Nanobody swaps against a UPF0102 protein

The site on UPF0102 protein SAMN03080614_10395, from Proteinivoraceae, posed a mixed chemical problem. A helix bearing both polar and hydrophobic side chains lay beside a strand with exposed backbone groups, aromatic rings and an acidic residue. All structures and binding effects described here were computed, not measured.

Target sequence: MNKQQLAKNGEDIAAQYLQSQGLILIRKNFRCKLGEIDLILQDKETIVFCEVKTRTNLKFGDPLEAIDKKKLNKLVKLAQYYLITEKNNNPFRIDCVGIYIQGEDYFINWIKNCTL

Starting nanobody (VHH): QVQLVESGGGLVQPGGSLRLSCAASGFTISDYNMAWFRQAPGKEREGVSWLFTALNRITYVDSVKDRFTISRHNANNTVYLQMNMLKPEDTAIYYCAAIPRFLISKNRGKYDYWGQGTQVTVSS

Folding the sequences together gives this model.
Amino acid sequence: MNKQQLAKNGEDIAAQYLQSQGLILIRKNFRCKLGEIDLILQDKETIVFCEVKTRTNLKFGDPLEAIDKKKLNKLVKLAQYYLITEKNNNPFRIDCVGIYIQGEDYFINWIKNCTL
Amino acid sequence: QVQLVESGGGLVQPGGSLRLSCAASGFTISDYNMAWFRQAPGKEREGVSWLFTALNRITYVDSVKDRFTISRHNANNTVYLQMNMLKPEDTAIYYCAAIPRFLISKNRGKYDYWGQGTQVTVSS
Repeated sequence: MNKQQLAKNGEDIAAQYLQSQGLILIRKNFRCKLGEIDLILQDKETIVFCEVKTRTNLKFGDPLEAIDKKKLNKLVKLAQYYLITEKNNNPFRIDCVGIYIQGEDYFINWIKNCTL
Repeated sequence: QVQLVESGGGLVQPGGSLRLSCAASGFTISDYNMAWFRQAPGKEREGVSWLFTALNRITYVDSVKDRFTISRHNANNTVYLQMNMLKPEDTAIYYCAAIPRFLISKNRGKYDYWGQGTQVTVSS
């Protein structure tokens, strides 16, 4: 399996899903010396930084594993860095989207505000 | 008490047009992926068109591409299937179906909600 193509497909699906929910896509795959952010979107005045997880062969109803606390802290620092660099004073949040692929079917699990 | 009610079927000559309607109640269609399936005499129920609300994406089976158009009107909570250039092989019972927007699938076995169907007959 091509891991890079799988992750790209999952990110594309997540971006389309979030946009269909009314969010505006700002940027994909933001990178800097501190790390990377999969998706950056806007939900009204709130800037949303989204982590995308893509899985195959997962059973329906399996719980999405909690995001590691260290990973969440890193994402918060990345988000703050992005906002400072862009001179953006809007509030922000961290969301997570799981993309579960089974053959030609996929499941989408969107968790808002996954820092709480 | 989810309900899907199809209408607009009938008898039409080859080359003619029909517009099918699927009125939804008990849920908001923007929270679901919507689809049209059909079942011809002696055949299995098969997909025709999918409106993947979750992705703002529309897909058609090849045999109806460029002839059929799926659409929705959120204010009326209704999905439509405009069928143009109808052929005898389009003769079937047409069903509206729905699946939660978190599940993107073309597979009829994944769809939880179904209408009763509306007959379309294309005959000279």

Numbering ran sequentially along each chain. At the start, the binder's CDR2 and Arg101 met the target helix, while CDR3 residues 102 to 105 followed the strand. Each step modified the working design, the best one so far.

Step 1. I29V, F52W and T53S changed binder Ile29 in CDR1 and Phe52 in CDR2, neither in steady contact, and Thr53, which grazed target Ser20. In the model, the trio appeared to enhance binding, and it was carried forward. The new residues added no contacts, so the interface did not explain the gain.

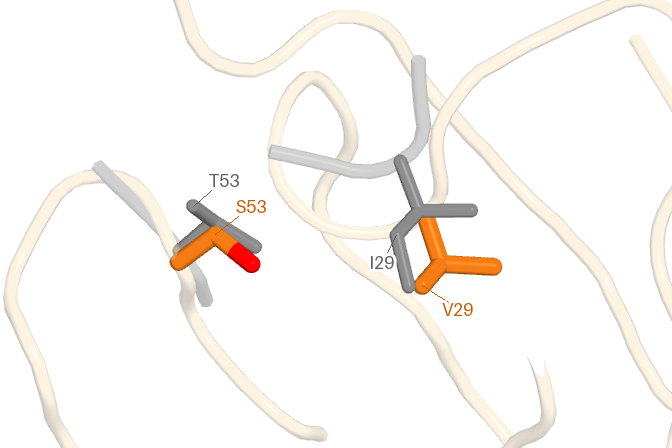
Close-up of T53S and I29V, with old side chains gray and new ones orange; target residues, otherwise blue, were too distant to draw. The close-ups each come from a single predicted structure, whose polar contacts are dashed; the description keeps to bonds found in a majority of the models.

Step 2. S53L and N56Y replaced CDR2's Ser53, which brushed target Ser20, and Asn56, which rested against it. Per the model, the pair probably lowered affinity sharply. No reliable pose emerged, perhaps because the larger side chains crowded the helix.

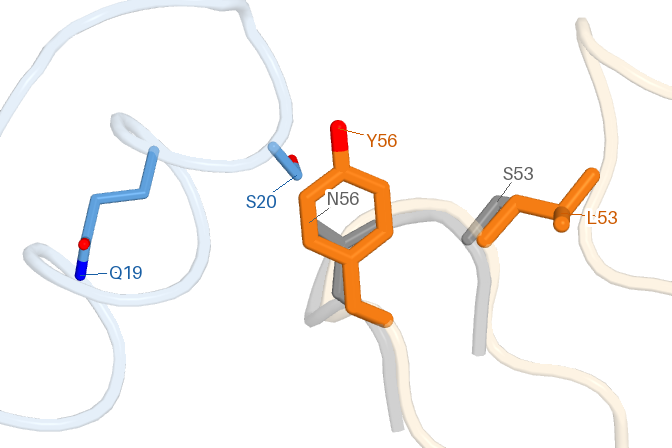
N56Y and S53L with target Gln19 and Ser20.

Step 3. R57M, L103M and K110Y altered binder Arg57, which skimmed target Gln16, Leu103, which lay on target Phe107, and Lys110, salt-bridged to target Asp105. The variant's predicted binding fell far below the working design's, with no dependable placement. Losing the bridge may have contributed, but no swap was isolated.

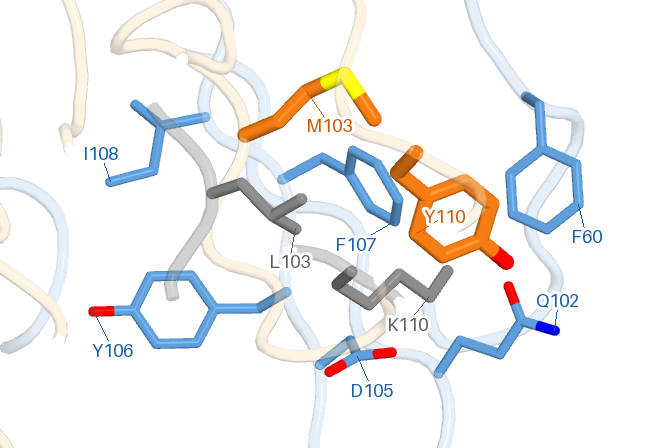
L103M and K110Y with target Phe60, Gln102, Asp105, Tyr106, Phe107 and Ile108.

Step 4. L55F and N56F put rings in CDR2, where Leu55 had leaned on target Gln16 and Asn56 on target Ser20. As modeled, they appeared to impair binding severely. The complex became uncertain, possibly for lack of room along the helix.

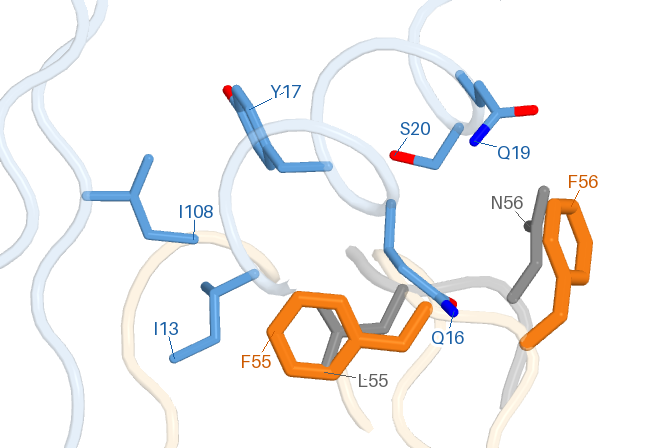
L55F and N56F with target Ile13, Gln16, Tyr17, Gln19, Ser20 and Ile108.

Step 5. L55A, R57Y and K106R replaced binder Leu55 and Arg57, both beside target Gln16, and Lys106, which just reached target Asp105. Computed affinity probably dropped steeply, and no clear pose remained. Trimming the leucine could have cost packing, though either other swap might have been responsible.

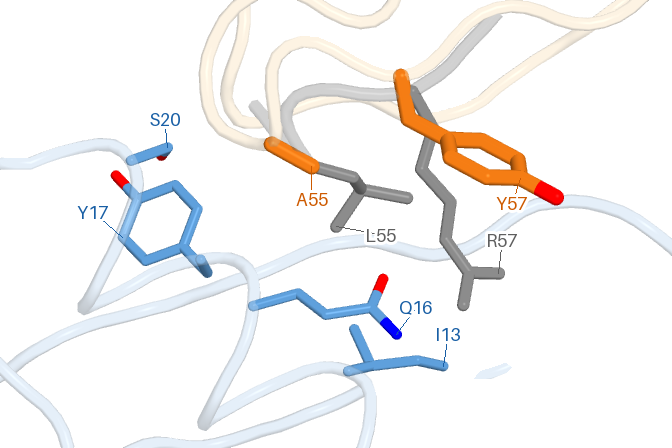
L55A and R57Y, laid onto the earlier pose, with target Ile13, Gln16, Tyr17 and Ser20.

Step 6. R101G removed the CDR3 side chain that hydrogen-bonded to target Ser20. The variant underperformed the working design in predicted binding. Gly101 only grazed target Tyr17, and binder Asn56 left Ser20, although binder Phe102 gained packing against target Ile108. The lost bond and glycine's flexibility were plausible causes.

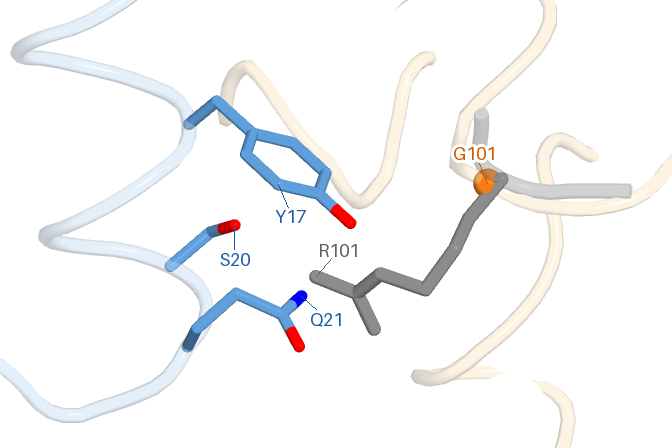
R101G with target Tyr17, Ser20 and Gln21.

Step 7. S105D changed CDR3's Ser105, which sat against target Asp105 and hydrogen-bonded to it. The modeled swap appeared to weaken binding greatly, leaving no trustworthy pose. It likely traded a hydrogen-bond donor for repulsion between two carboxylates.

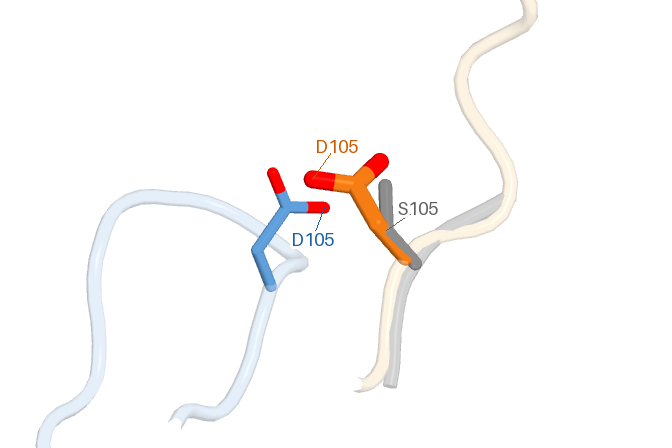
Binder S105D, laid onto the earlier pose, with target Asp105.

Step 8. N56W, F102I and I104S replaced binder Asn56, next to target Ser20, and two CDR3 residues. Phe102 touched target Phe60 and bonded backbone to backbone with target Ile108, while Ile104 held target Tyr106 through both backbone and packing. Per the model, affinity probably fell heavily. No pose was convincing, and serine's lack of hydrophobic bulk was one possible reason.

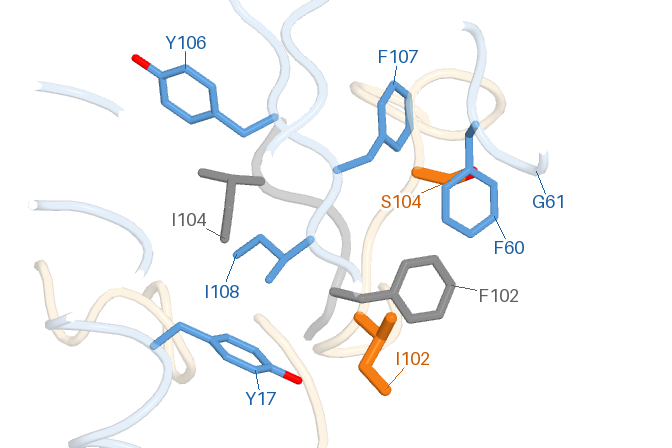
F102I and I104S, laid onto the earlier pose, with target Tyr17, Phe60, Gly61, Tyr106, Phe107 and Ile108.

Step 9. A54R, L55I and R57Q changed CDR2, where Ala54 nestled against target Tyr17 with a backbone hydrogen bond to target Ser20, and Leu55 and Arg57 bordered target Gln16. Predicted binding trailed the working design badly, and the contacts were unresolved. Arginine may not have fitted alanine's space.

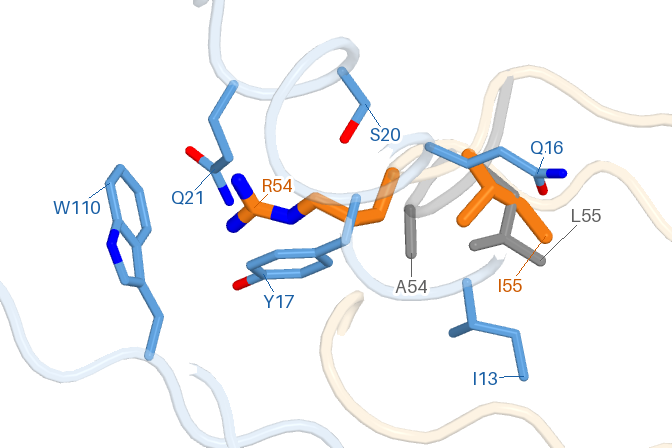
A54R and L55I, laid onto the earlier pose, with target Ile13, Gln16, Tyr17, Ser20, Gln21 and Trp110.

Step 10. F102L and L103H exchanged the binder side chains lying on target Phe60 and Phe107, respectively. In the model, the pair appeared to harm binding greatly. The binder could not be placed reliably, perhaps because a polar ring matched Phe107 less well than leucine.

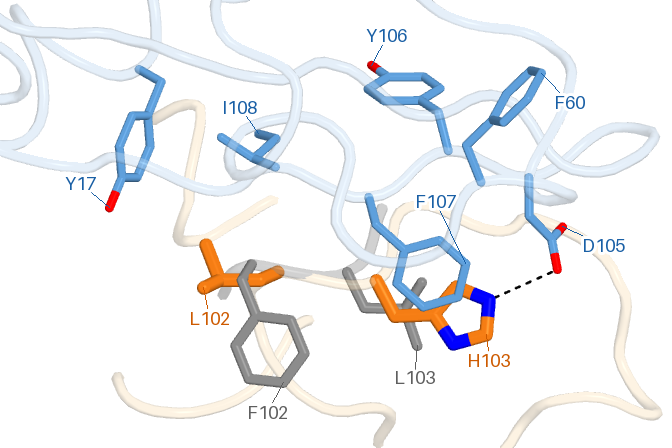
F102L and L103H with target Tyr17, Phe60, Asp105, Tyr106, Phe107 and Ile108.

Step 11. A54S, F102P and I104V altered binder Ala54, against target Tyr17, and Phe102 and Ile104, the backbone partners of target Ile108 and Tyr106. Modeled affinity probably declined steeply, with no settled pose. Proline lacks an amide hydrogen and might have disrupted strand pairing, but it was not tested alone.

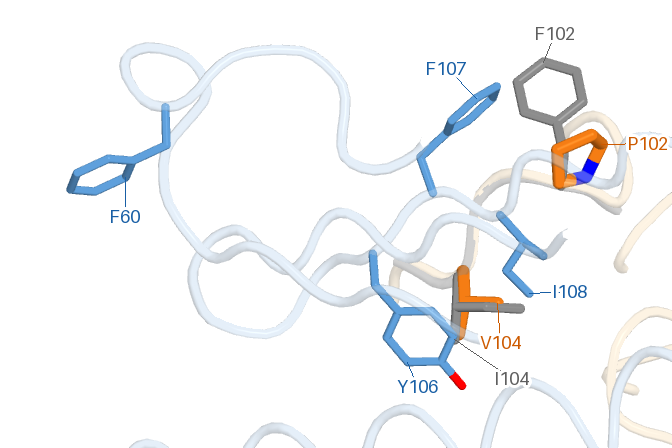
I104V and F102P with target Phe60, Tyr106, Phe107 and Ile108.

Step 12. N56S, F102W and S105E replaced binder residues touching target Ser20, Phe60 and Asp105, respectively. The variant was predicted to bind far less well than the working design, and its placement was unclear. As in step 7, an acid facing Asp105 was a reasonable suspect.

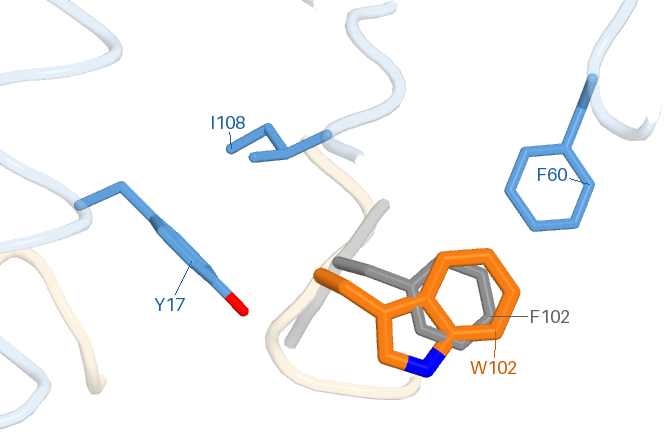
F102W, laid onto the earlier pose, with target Tyr17, Phe60 and Ile108.

Step 13. F102Y added a hydroxyl to the binder ring resting on target Phe60. As modeled, it appeared to leave binding about the same, and it was not kept. Tyr102 preserved that packing and the backbone bond to target Ile108, suggesting that the hydroxyl was tolerated but added little.

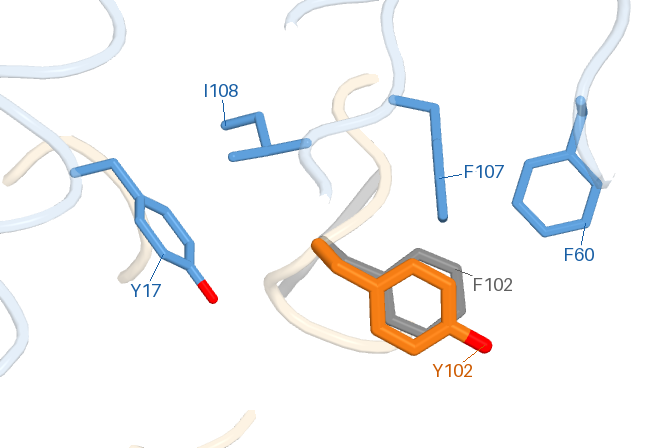
F102Y with target Tyr17, Phe60, Phe107 and Ile108.

Step 14. L103F enlarged the CDR3 leucine that lay against target Phe107. Per the model, it probably reduced affinity drastically. No credible pose survived, which suggested that this position depended on leucine's shape as well as its hydrophobicity.

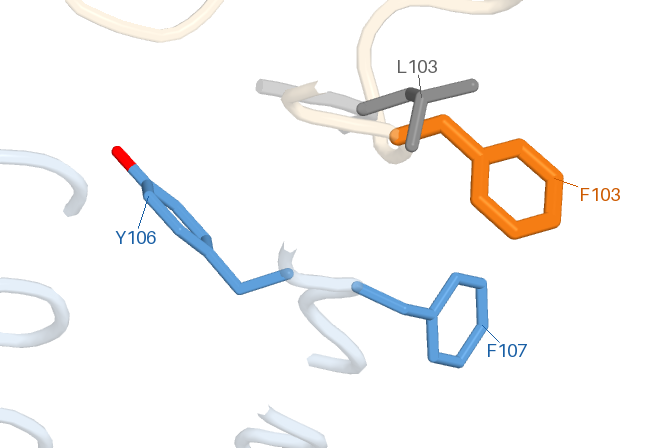
L103F with target Tyr106 and Phe107.

Step 15. I104T changed the binder isoleucine that packed and backbone-paired with target Tyr106. Predicted binding lagged far behind the working design, without a well-defined complex. Threonine kept the beta branching, so its smaller size or its polarity was the likelier cause.

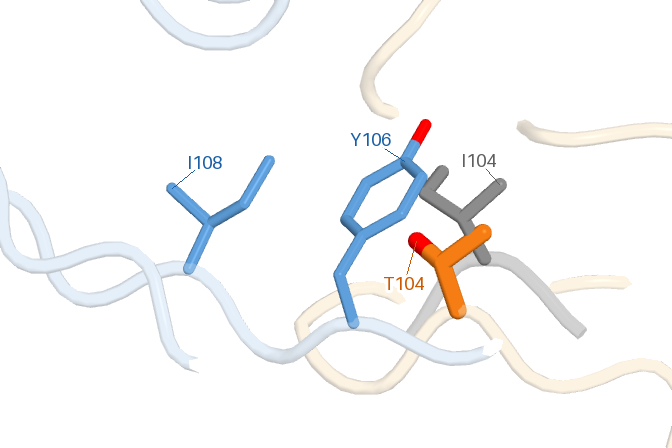
I104T with target Tyr106 and Ile108.

Step 16. A54S and L103D replaced binder Ala54 and Leu103, which met target Tyr17 and Phe107. The modeled pair appeared to impair binding severely and gave no firm pose. Burying a charge against Phe107 was probably costly, though the serine's share was unknown.

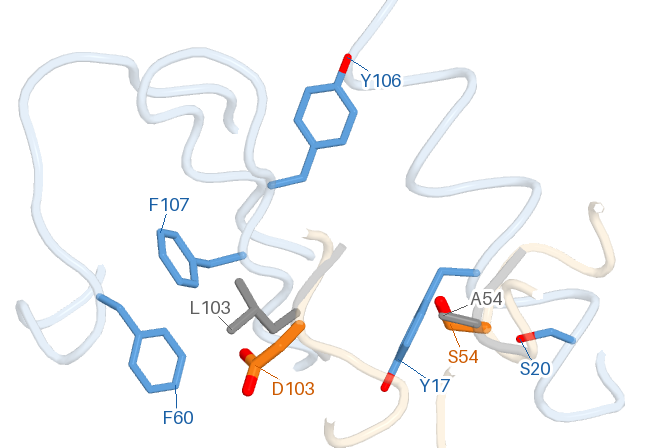
L103D and A54S, laid onto the earlier pose, with target Tyr17, Ser20, Phe60, Tyr106 and Phe107.

Step 17. A54T, R57N and K110T changed binder Ala54 at target Tyr17, Arg57 near target Gln16, and Lys110, the charge partner of target Asp105. Computed affinity probably fell a long way, and the pose was uncertain. Crowding at Tyr17 or the lost salt bridge could have explained it.

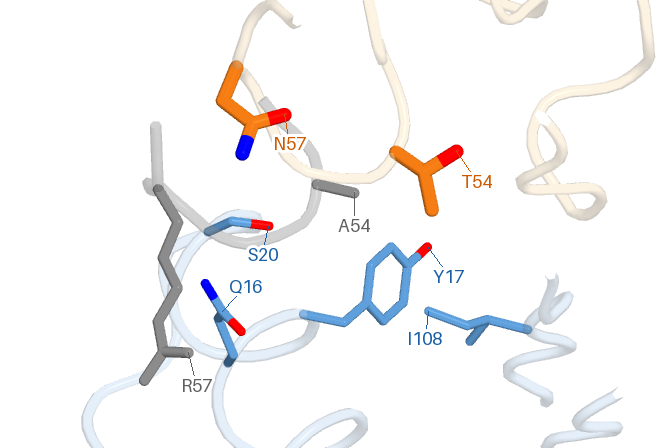
A54T and R57N with target Gln16, Tyr17, Ser20 and Ile108.

Step 18. F102T replaced the binder ring on target Phe60 with a small polar side chain. The variant outperformed the working design in predicted binding and took its place. Thr102 gave up Phe60 but kept the backbone bond to target Ile108. The ring thus seemed dispensable, and threonine's preference for strands may have helped.

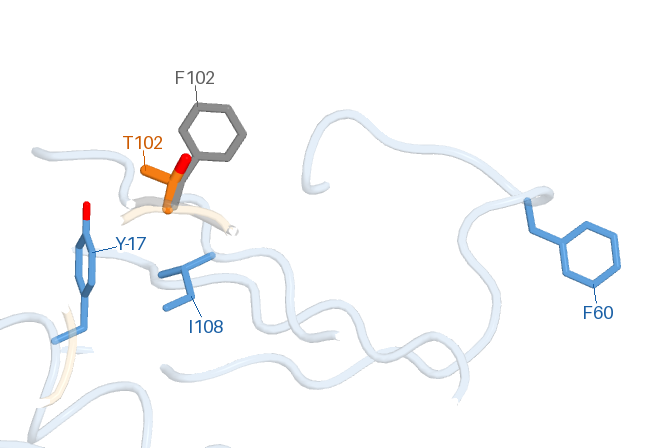
F102T with target Tyr17, Phe60 and Ile108.

Step 19. I99V and R101K changed CDR3's Ile99, which had no lasting target contact, and Arg101, hydrogen-bonded to target Ser20. In the model, the pair appeared to enhance binding, and both swaps were kept. Lys101 lay against target Tyr17 and bonded to both the side chain and backbone of Ser20. Binder Ala54 traded its Ser20 bond for one to Tyr17's backbone, while binder Leu55 reached target Ile13 and Thr102 reached Tyr17. Lysine may have let the loops sit closer to the helix, though the swaps were not separated.

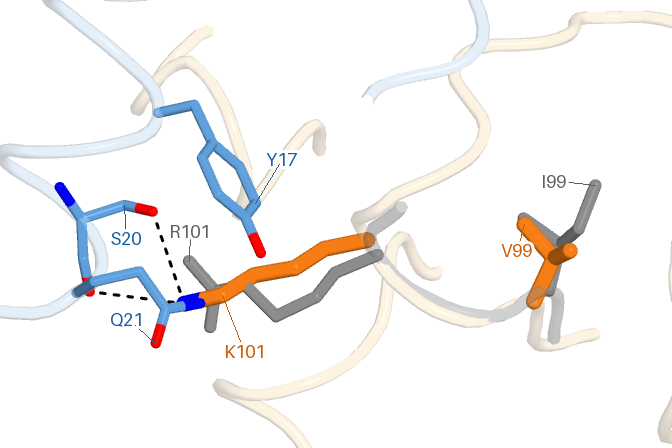
R101K and I99V with target Tyr17, Ser20 and Gln21.

The best design came from step 19 and carried I29V, F52W, T53S, I99V, R101K and F102T. It was predicted to bind far better than the start, through a confidently modeled interface.

Final sequence: QVQLVESGGGLVQPGGSLRLSCAASGFTVSDYNMAWFRQAPGKEREGVSWLWSALNRITYVDSVKDRFTISRHNANNTVYLQMNMLKPEDTAIYYCAAVPKTLISKNRGKYDYWGQGTQVTVSS

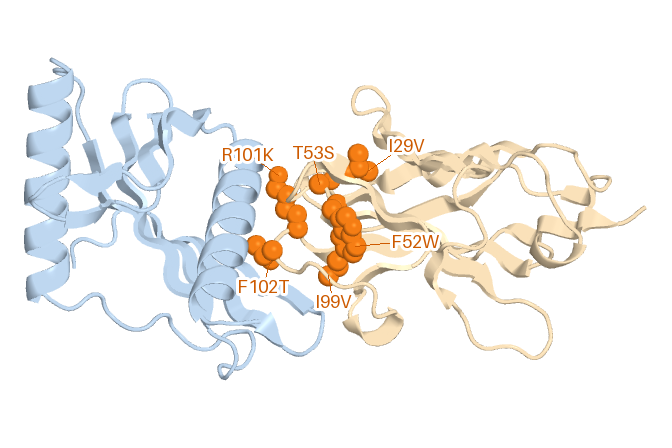
The whole final complex, with the target pale blue, the binder pale orange and side chains differing from the start as orange spheres.

Along the target strand, the predictions favored backbone pairing of binder positions 102 and 104 with target Ile108 and Tyr106. The preferred side chains were threonine at 102, leucine at 103 against target Phe107, hydrophobic isoleucine at 104, and a small hydrogen-bond donor, serine, at 105 facing target Asp105. At the helix, they favored a long donor such as lysine at binder 101 for target Ser20, and retained compact Ala54 by target Tyr17 and aliphatic Leu55 against target Ile13 and Gln16. In the binder, they disfavored glycine at 101, phenylalanine at 103, a smaller polar residue at 104 and an acid at 105. Changes at 54 to 57 and loss of Lys110 also looked risky, although these were seen only in combined swaps.